Interviewer: The target is a SnoaL-like protein from Roseobacteraceae.

Its sequence is: MSEAKRIYQANLDAVSAAVVAGDFTKIRQHIAIPNMMSTTDSEIVMASVEEFDIVMMDFRSELLARGMVDYRRTCLEAHFVAGQSDMVAGRHRTEVILRNGATLPPYENHSVIMRIDDRWMGIWLQAIMDNTELQLLSPDIAAAQAEARRMLDRTGHRTA

The starting minibinder is: MISEESEELLVELIRVFYRERRGRGDDDDVLEDIRLVSSILKRYVFEGEVDEEDKRRIIRRLRR

Structure prediction before any mutation:
């Protein structure tokens, strides 16, 4: 297994364990703020610790409501971005294991992690899935942010 | 397709954002910057494309 894949998988494992445990402090040790997480049809920006924790709590609560007992993520491919030793990009598969032994439909993700202050921190992620069925990103938060962006684009600098 | 110099510049812009500039400015500046960084990451890393307008925009934002 390449070094890029080992780095990528270790980040997945640390975050997945913290998500299952509900340890948001530990999640923040491995995912950078600000950040954007997206699906094929929605996106959420997390610009503060408070926004990050709200989004991650909602994400975890949705998985728990569906019966999650494990959040298994497997690196499929990873490489150093432009040969740089401090930035790894890759693809992974997510499998949510339910207490009845089934899994949610698996999906792929693309993500980038970067070494910041001697820690590997996720800086970008897109889940390759349509959020309308699983709703892994909160539709209310995504819609509120999309509306706020449209308002800013229309007003430009007028509200300064 | 894209030059090594362009790739290194994009990586350096992302480094500057996360190591030196993140959290600076008001909330609207941070949101604009992360959207530009995210667009660059998606297009360059996963689609193999460089949008020169997005590159110029983030350079301007980071020089402030």
């Amino acid at each position: 297994m390449s070094e890029a894949k080992r780095i990528y998988q270790a980040n997945l494992d640390a975050v997945s364990a913290a998500v299952v445990a509900g340890d948001f402090t530990k999640i923040r040790q491995h995912i950078a703020i600000p950040n954007m997480m997206s699906t094929t049809d929605s996106e959420i920006v997390m610009a503060s610790v408070e926004e990050f924790d709200i989004v991650m709590m909602d994400f975890r609560s949705e998985l728990l409501a569906r019966g999650m007992v494990d959040y298994r993520r497997t690196c499929l491919e990873a490489h150093f971005v432009a040969g740089q030793s401090d930035m790894v990009a890759g693809r992974h598969r997510t499998e949510v294991i339910l207490r009845n032994g089934a899994t949610l439909p698996p999906y792929e993700n693309h993500s980038v992690i970067m070494r910041i202050d001697d820690r590997w921190m996720g800086i970008w992620l897109q889940a390759i899935m349509d959020n309308t069925e699983l709703q892994l990103l909160s539709p209310d938060i995504a819609a509120a942010q999309a509306e706020a962006r449209r308002m800013l684009d229309r007003t430009g600098h007028r509200t300064a | 397709m894209i030059s090594e110099e362009s790739e290194e510049l994009l990586v350096e812009l992302i480094r500057v954002f996360y190591r030196e500039r993140r959290g600076r400015g008001d909330d609207d500046d941070v949101l604009e910057d992360i959207r530009l960084v995210s667009s660059i990451l998606k297009r360059y890393v996963f689609e193999g494309e460089v949008d020169e307008e997005d590159k110029r925009r983030i350079i301007r934002r980071l020089r402030r």

Designer: Every structure and binding outcome here comes from prediction rather than measurement.

Interviewer: What does Y18L, in the binder's first helix, do?

Designer: It is predicted to be harmless. Tyrosine rests against target A32, M114, I116 and I123 and hydrogen-bonds to the backbone of P34 and I123. Leucine keeps only the packing with M114, I116 and I123. Binder R19 also loses its contacts, but R21, R22 and I34 gain others, which may compensate. The starting design remains the baseline.

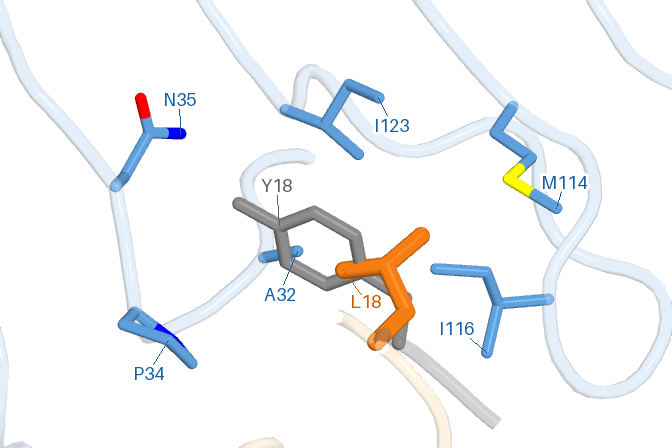
Y18L near target A32, P34, M114, I116 and I123, with the old side chain gray, the new one orange and target residues blue. Each close-up shows one of several predicted models, with close polar atoms joined by dashes; the text follows the consensus of the predictions, so the two can differ.

Interviewer: And R22F, in the binder's loop?

Designer: That is predicted to improve binding. Arginine touches target P34 and hydrogen-bonds to the I33 backbone. Phenylalanine instead lies against target A32, while binder Y18 gains packing with P34. An aromatic ring probably suits this nonpolar patch better than a charge does. This design becomes the baseline.

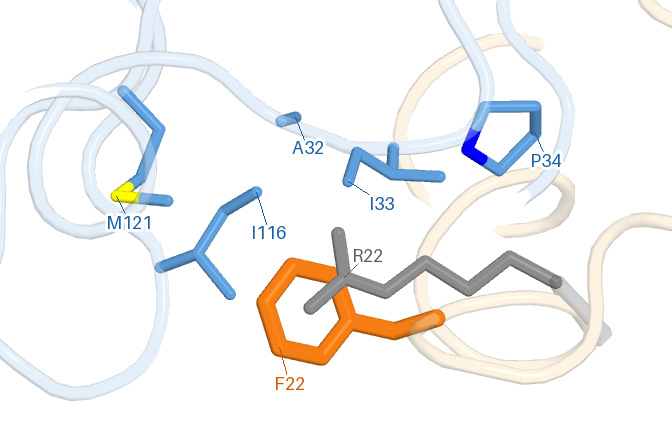
R22F with target A32, I33, P34, I116 and M121.

Interviewer: What about D26Y, further along the loop?

Designer: It is predicted to be harmful, so D26 stays. Aspartate has no consistent partner, whereas tyrosine reaches target A47 and E51, hydrogen-bonding to the latter. However, binder Y18 loses its contact with target M114 and its bond to the I123 backbone. The new contacts seem to come at the expense of existing ones.

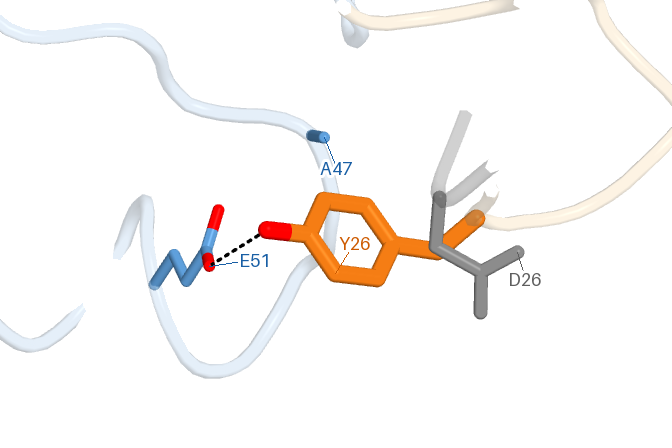
D26Y beside target A47 and E51.

Interviewer: How does E32V, in the second helix, fare?

Designer: Predicted binding is essentially unchanged, and the baseline stands. Glutamate makes no lasting contact, and valine only grazes target T159, so there seems little to gain or lose here. A salt bridge appears between binder R35 and target E43, without evident benefit.

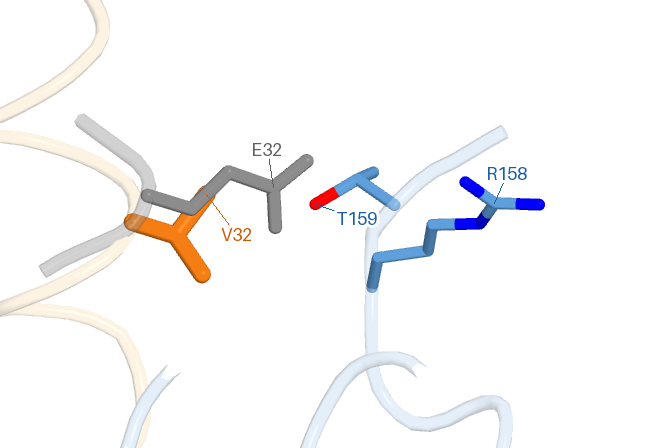
E32V near target R158 and T159.

Interviewer: What happens with R15P, in the first helix?

Designer: It is predicted to impair binding severely, so R15 is kept. Arginine's hydrogen bond to target Q84 and salt bridge with D86 give way to a proline contact with M114. Binder V11 and I14 also lose target M87, though R35 pairs with target E43. Proline lacks the backbone hydrogen a helix needs, so distortion may compound the loss of polar contacts.

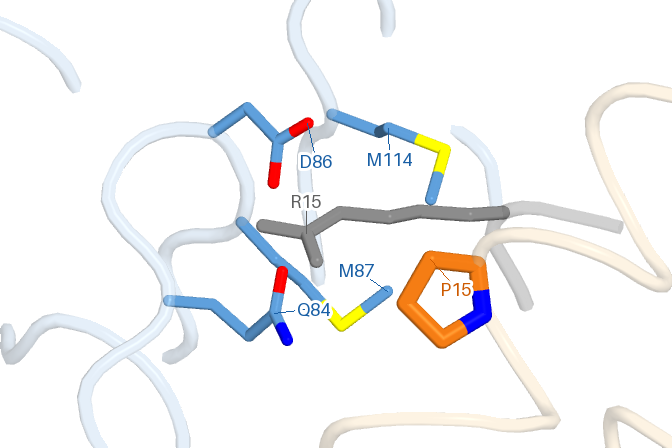
R15P among target Q84, D86, M87 and M114.

Interviewer: And R35K, in the second helix?

Designer: This mutation is predicted to be harmless, but it isn't carried forward. Arginine leans on target R149, bringing two positive charges close, while lysine has no stable contact. Lost packing and relieved repulsion may cancel out.

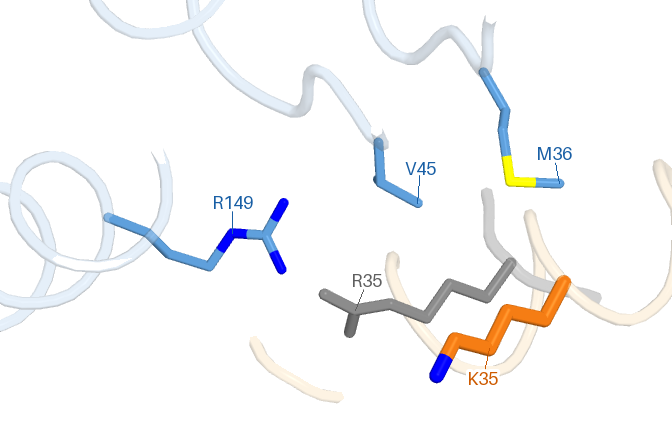
R35K with target M36, V45 and R149.

Interviewer: Back in the loop, what does D26P do?

Designer: It is predicted to be very harmful, and D26 stays. Although aspartate has no regular target contact, the proline design can't be placed on the target reliably. Since tyrosine also does worse here, aspartate may support a loop shape that positions the rest of the binder.

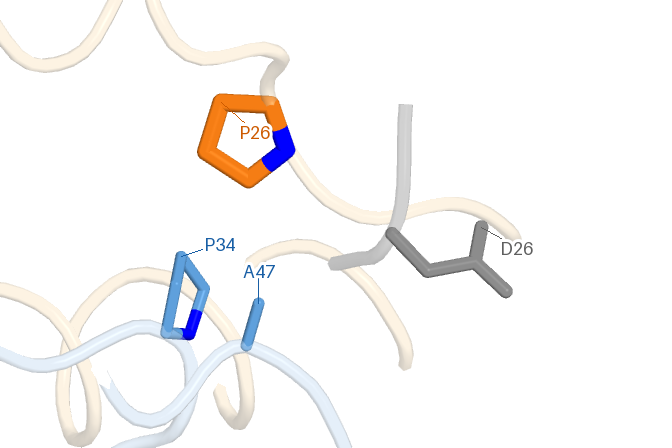
D26P, with the variant laid onto the earlier design's pose, near target P34 and A47.

Interviewer: How about L41Y, in the second helix?

Designer: Tyrosine is predicted to impair binding sharply, so leucine remains. L41 nestles against target W124, and after the mutation no dependable binding arrangement emerges. The larger, hydroxyl-bearing ring may not fit the space beside that tryptophan.

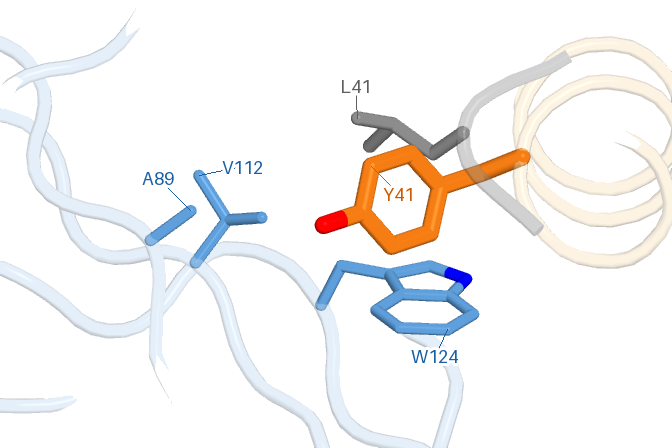
L41Y with target A89, V112 and W124.

Interviewer: And K42H, next door?

Designer: That one is predicted to be harmless. Histidine preserves lysine's contact with target W124 and adds a hydrogen bond to Q126, while binder Y18 loses its packing with target P34. The extra bond brings no net advantage, and the baseline keeps K42.

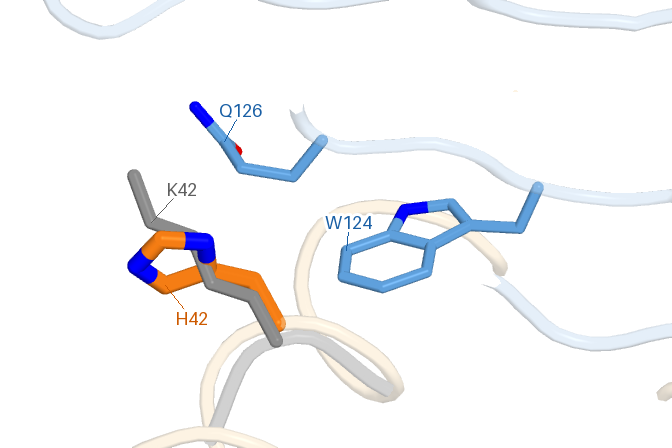
K42H beside target W124 and Q126.

Interviewer: What does R21Y do, at the end of the first helix?

Designer: It is predicted to be helpful. Arginine only brushes target P34, whereas tyrosine settles against it. Aromatic rings often pair well with proline rings, which plausibly explains the gain. The baseline now carries R21Y and R22F.

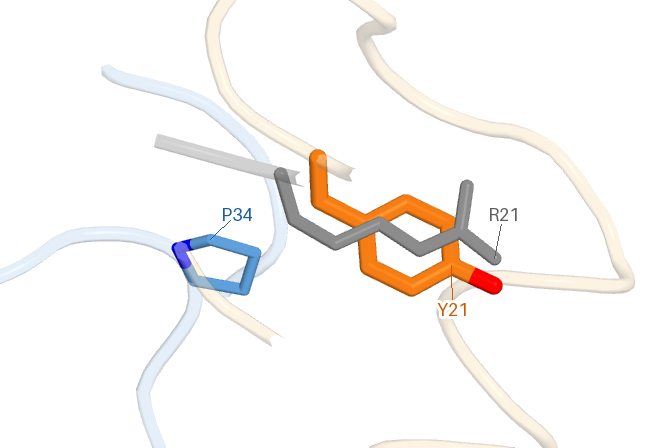
R21Y next to target P34.

Interviewer: And E7T, early in that helix?

Designer: It is predicted to be very harmful, so E7 is retained. Both side chains touch target A82, but only glutamate hydrogen-bonds to its backbone. Threonine may be too short for that bond, and its branched shape is less suited to a helix. Still, the contacts alone hardly explain so large a drop.

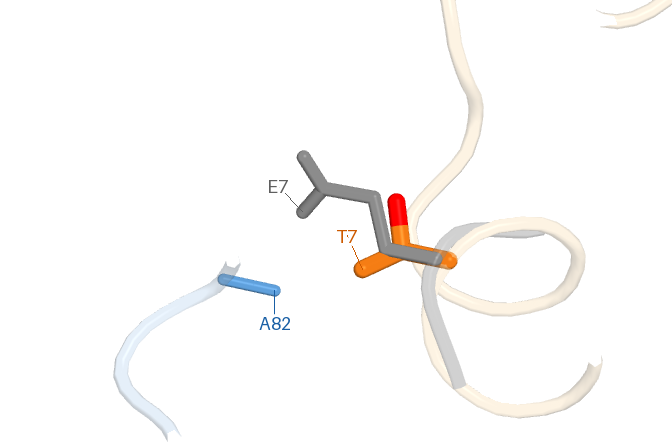
E7T beside target A82, with the old binder laid onto the new pose.

Interviewer: What comes of V30W, in the second helix?

Designer: The mutation is predicted to impair binding, and V30 stays. Tryptophan keeps valine's contact with target P34 and extends to V45 and A47, but binder I34 loses its hold on target V45. The bulky ring may be displacing a neighbor that already fits.

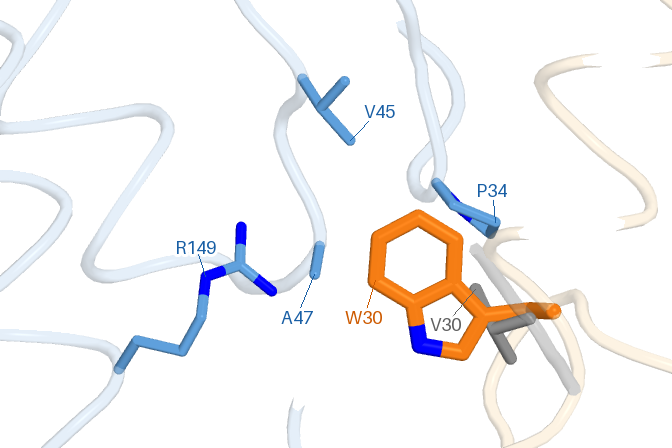
V30W with target P34, V45, A47 and R149.

Interviewer: What about F46L, at the other end of that helix?

Designer: Leucine is predicted to improve binding. Phenylalanine contacts target H110, Q126 and I128, while leucine retains only H110, and binder S38 loses a hydrogen bond to target W124. Those losses don't account for a gain, though a smaller nonpolar side chain might let the helix sit more comfortably. F46L joins the baseline.

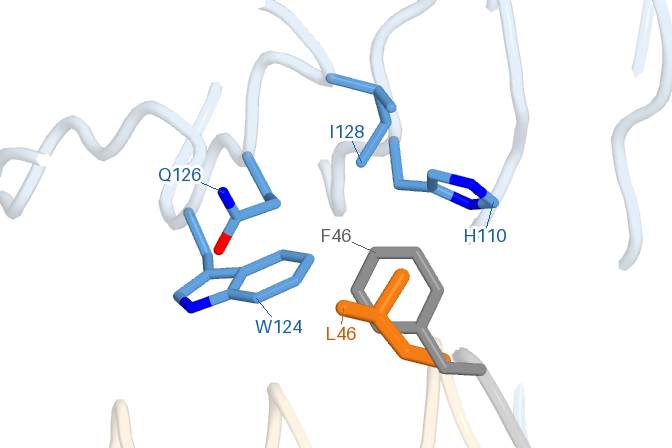
F46L among target H110, W124, Q126 and I128.

Interviewer: How does D28E, in the loop, compare?

Designer: It is predicted to make no real difference. Neither acid engages the target consistently, and the charge is conserved, so the extra length probably matters little. The baseline keeps D28.

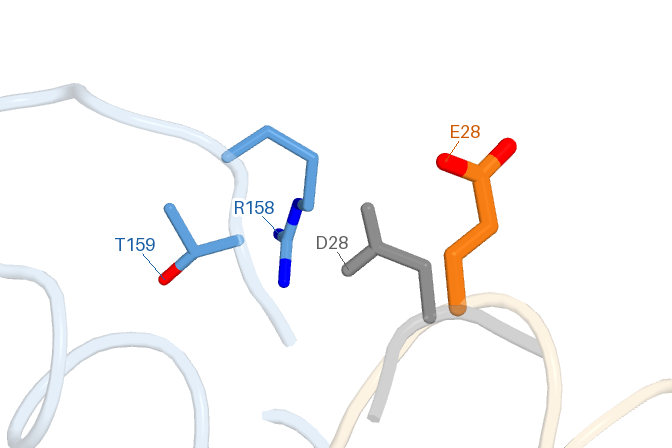
D28E near target R158 and T159.

Interviewer: And F22R, which restores the loop's original residue?

Designer: The reversal is predicted to be harmful. In this baseline, phenylalanine lies against target A32, I116 and M121. Arginine trades that for a salt bridge with target D117. Binder I14 gains contact with target I123, but Y18 loses its bond to that residue's backbone. Again, nonpolar packing seems worth more here than arginine's polar contacts, and F22 stays.

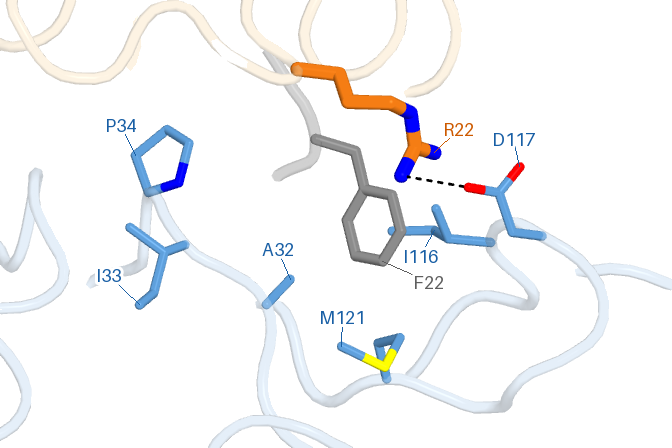
F22R with target A32, I33, P34, I116, D117 and M121.

Interviewer: What does L41K do in the second helix?

Designer: It is predicted to impair binding greatly, leaving the baseline as it is. With leucine no longer against target W124, the design has no trustworthy docked position. Burying a charge is probably costly, and together with the tyrosine result, this suggests a site for a modestly sized nonpolar residue.

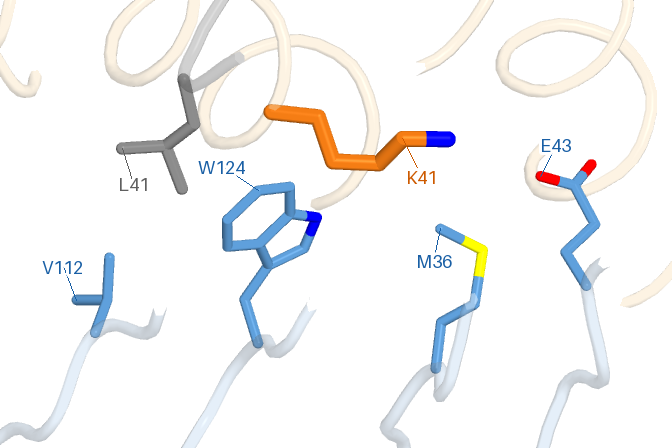
L41K among target M36, E43, V112 and W124.

Interviewer: And F17I, in the first helix?

Designer: It is predicted to be harmless, though it isn't adopted. Isoleucine gives up phenylalanine's contact with target P34, and binder Y18 and I34 lose target A32 and N35, respectively. Meanwhile, binder V11 meets target V81, R35 meets target R149, and S38 hydrogen-bonds to target W124. These shifts may balance.

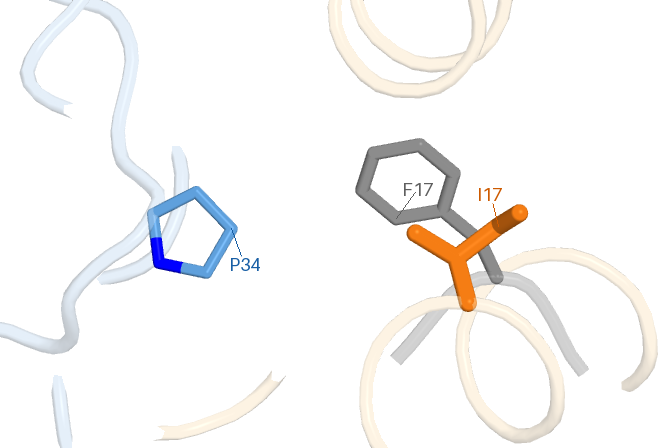
F17I next to target P34.

Interviewer: Which design comes out best overall?

Designer: The one carrying R21Y, R22F and F46L. It is predicted to bind far better than the start, with a confidently modelled interface.

Its sequence is: MISEESEELLVELIRVFYREYFGRGDDDDVLEDIRLVSSILKRYVLEGEVDEEDKRRIIRRLRR

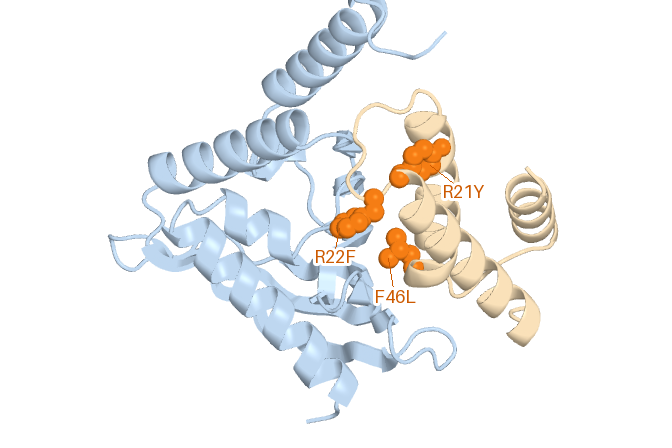
The whole final complex, with the target pale blue, the binder pale orange and the side chains changed by R21Y, R22F and F46L as orange spheres.

Interviewer: So what does this target want from a binder?

Designer: The predictions favor nonpolar coverage of the patch around target A32, P34, I116 and M121. Aromatic rings outperform arginine at binder positions 21 and 22, while positions 17 and 18 tolerate isoleucine and leucine, respectively. Binder V30, L31 and I34 extend the packing from target P34 to V45. Further along that helix, leucine is favored at binder position 41, against target W124, and at 46, against target H110.

They also favor keeping two long, charged side chains on the first helix: E7, beside target A82, and R15, paired with target Q84 and D86. Binder D26 appears worth preserving even without a direct partner, whereas positions 28, 32, 35 and 42 accept the replacements tried.

The changes they disfavor are proline at binder position 15 or 26, tyrosine at 26 or 41, lysine at 41, threonine at 7 and tryptophan at 30. On this modelled surface, how well a side chain fits with its neighbors seems to matter more than how much of the target it touches.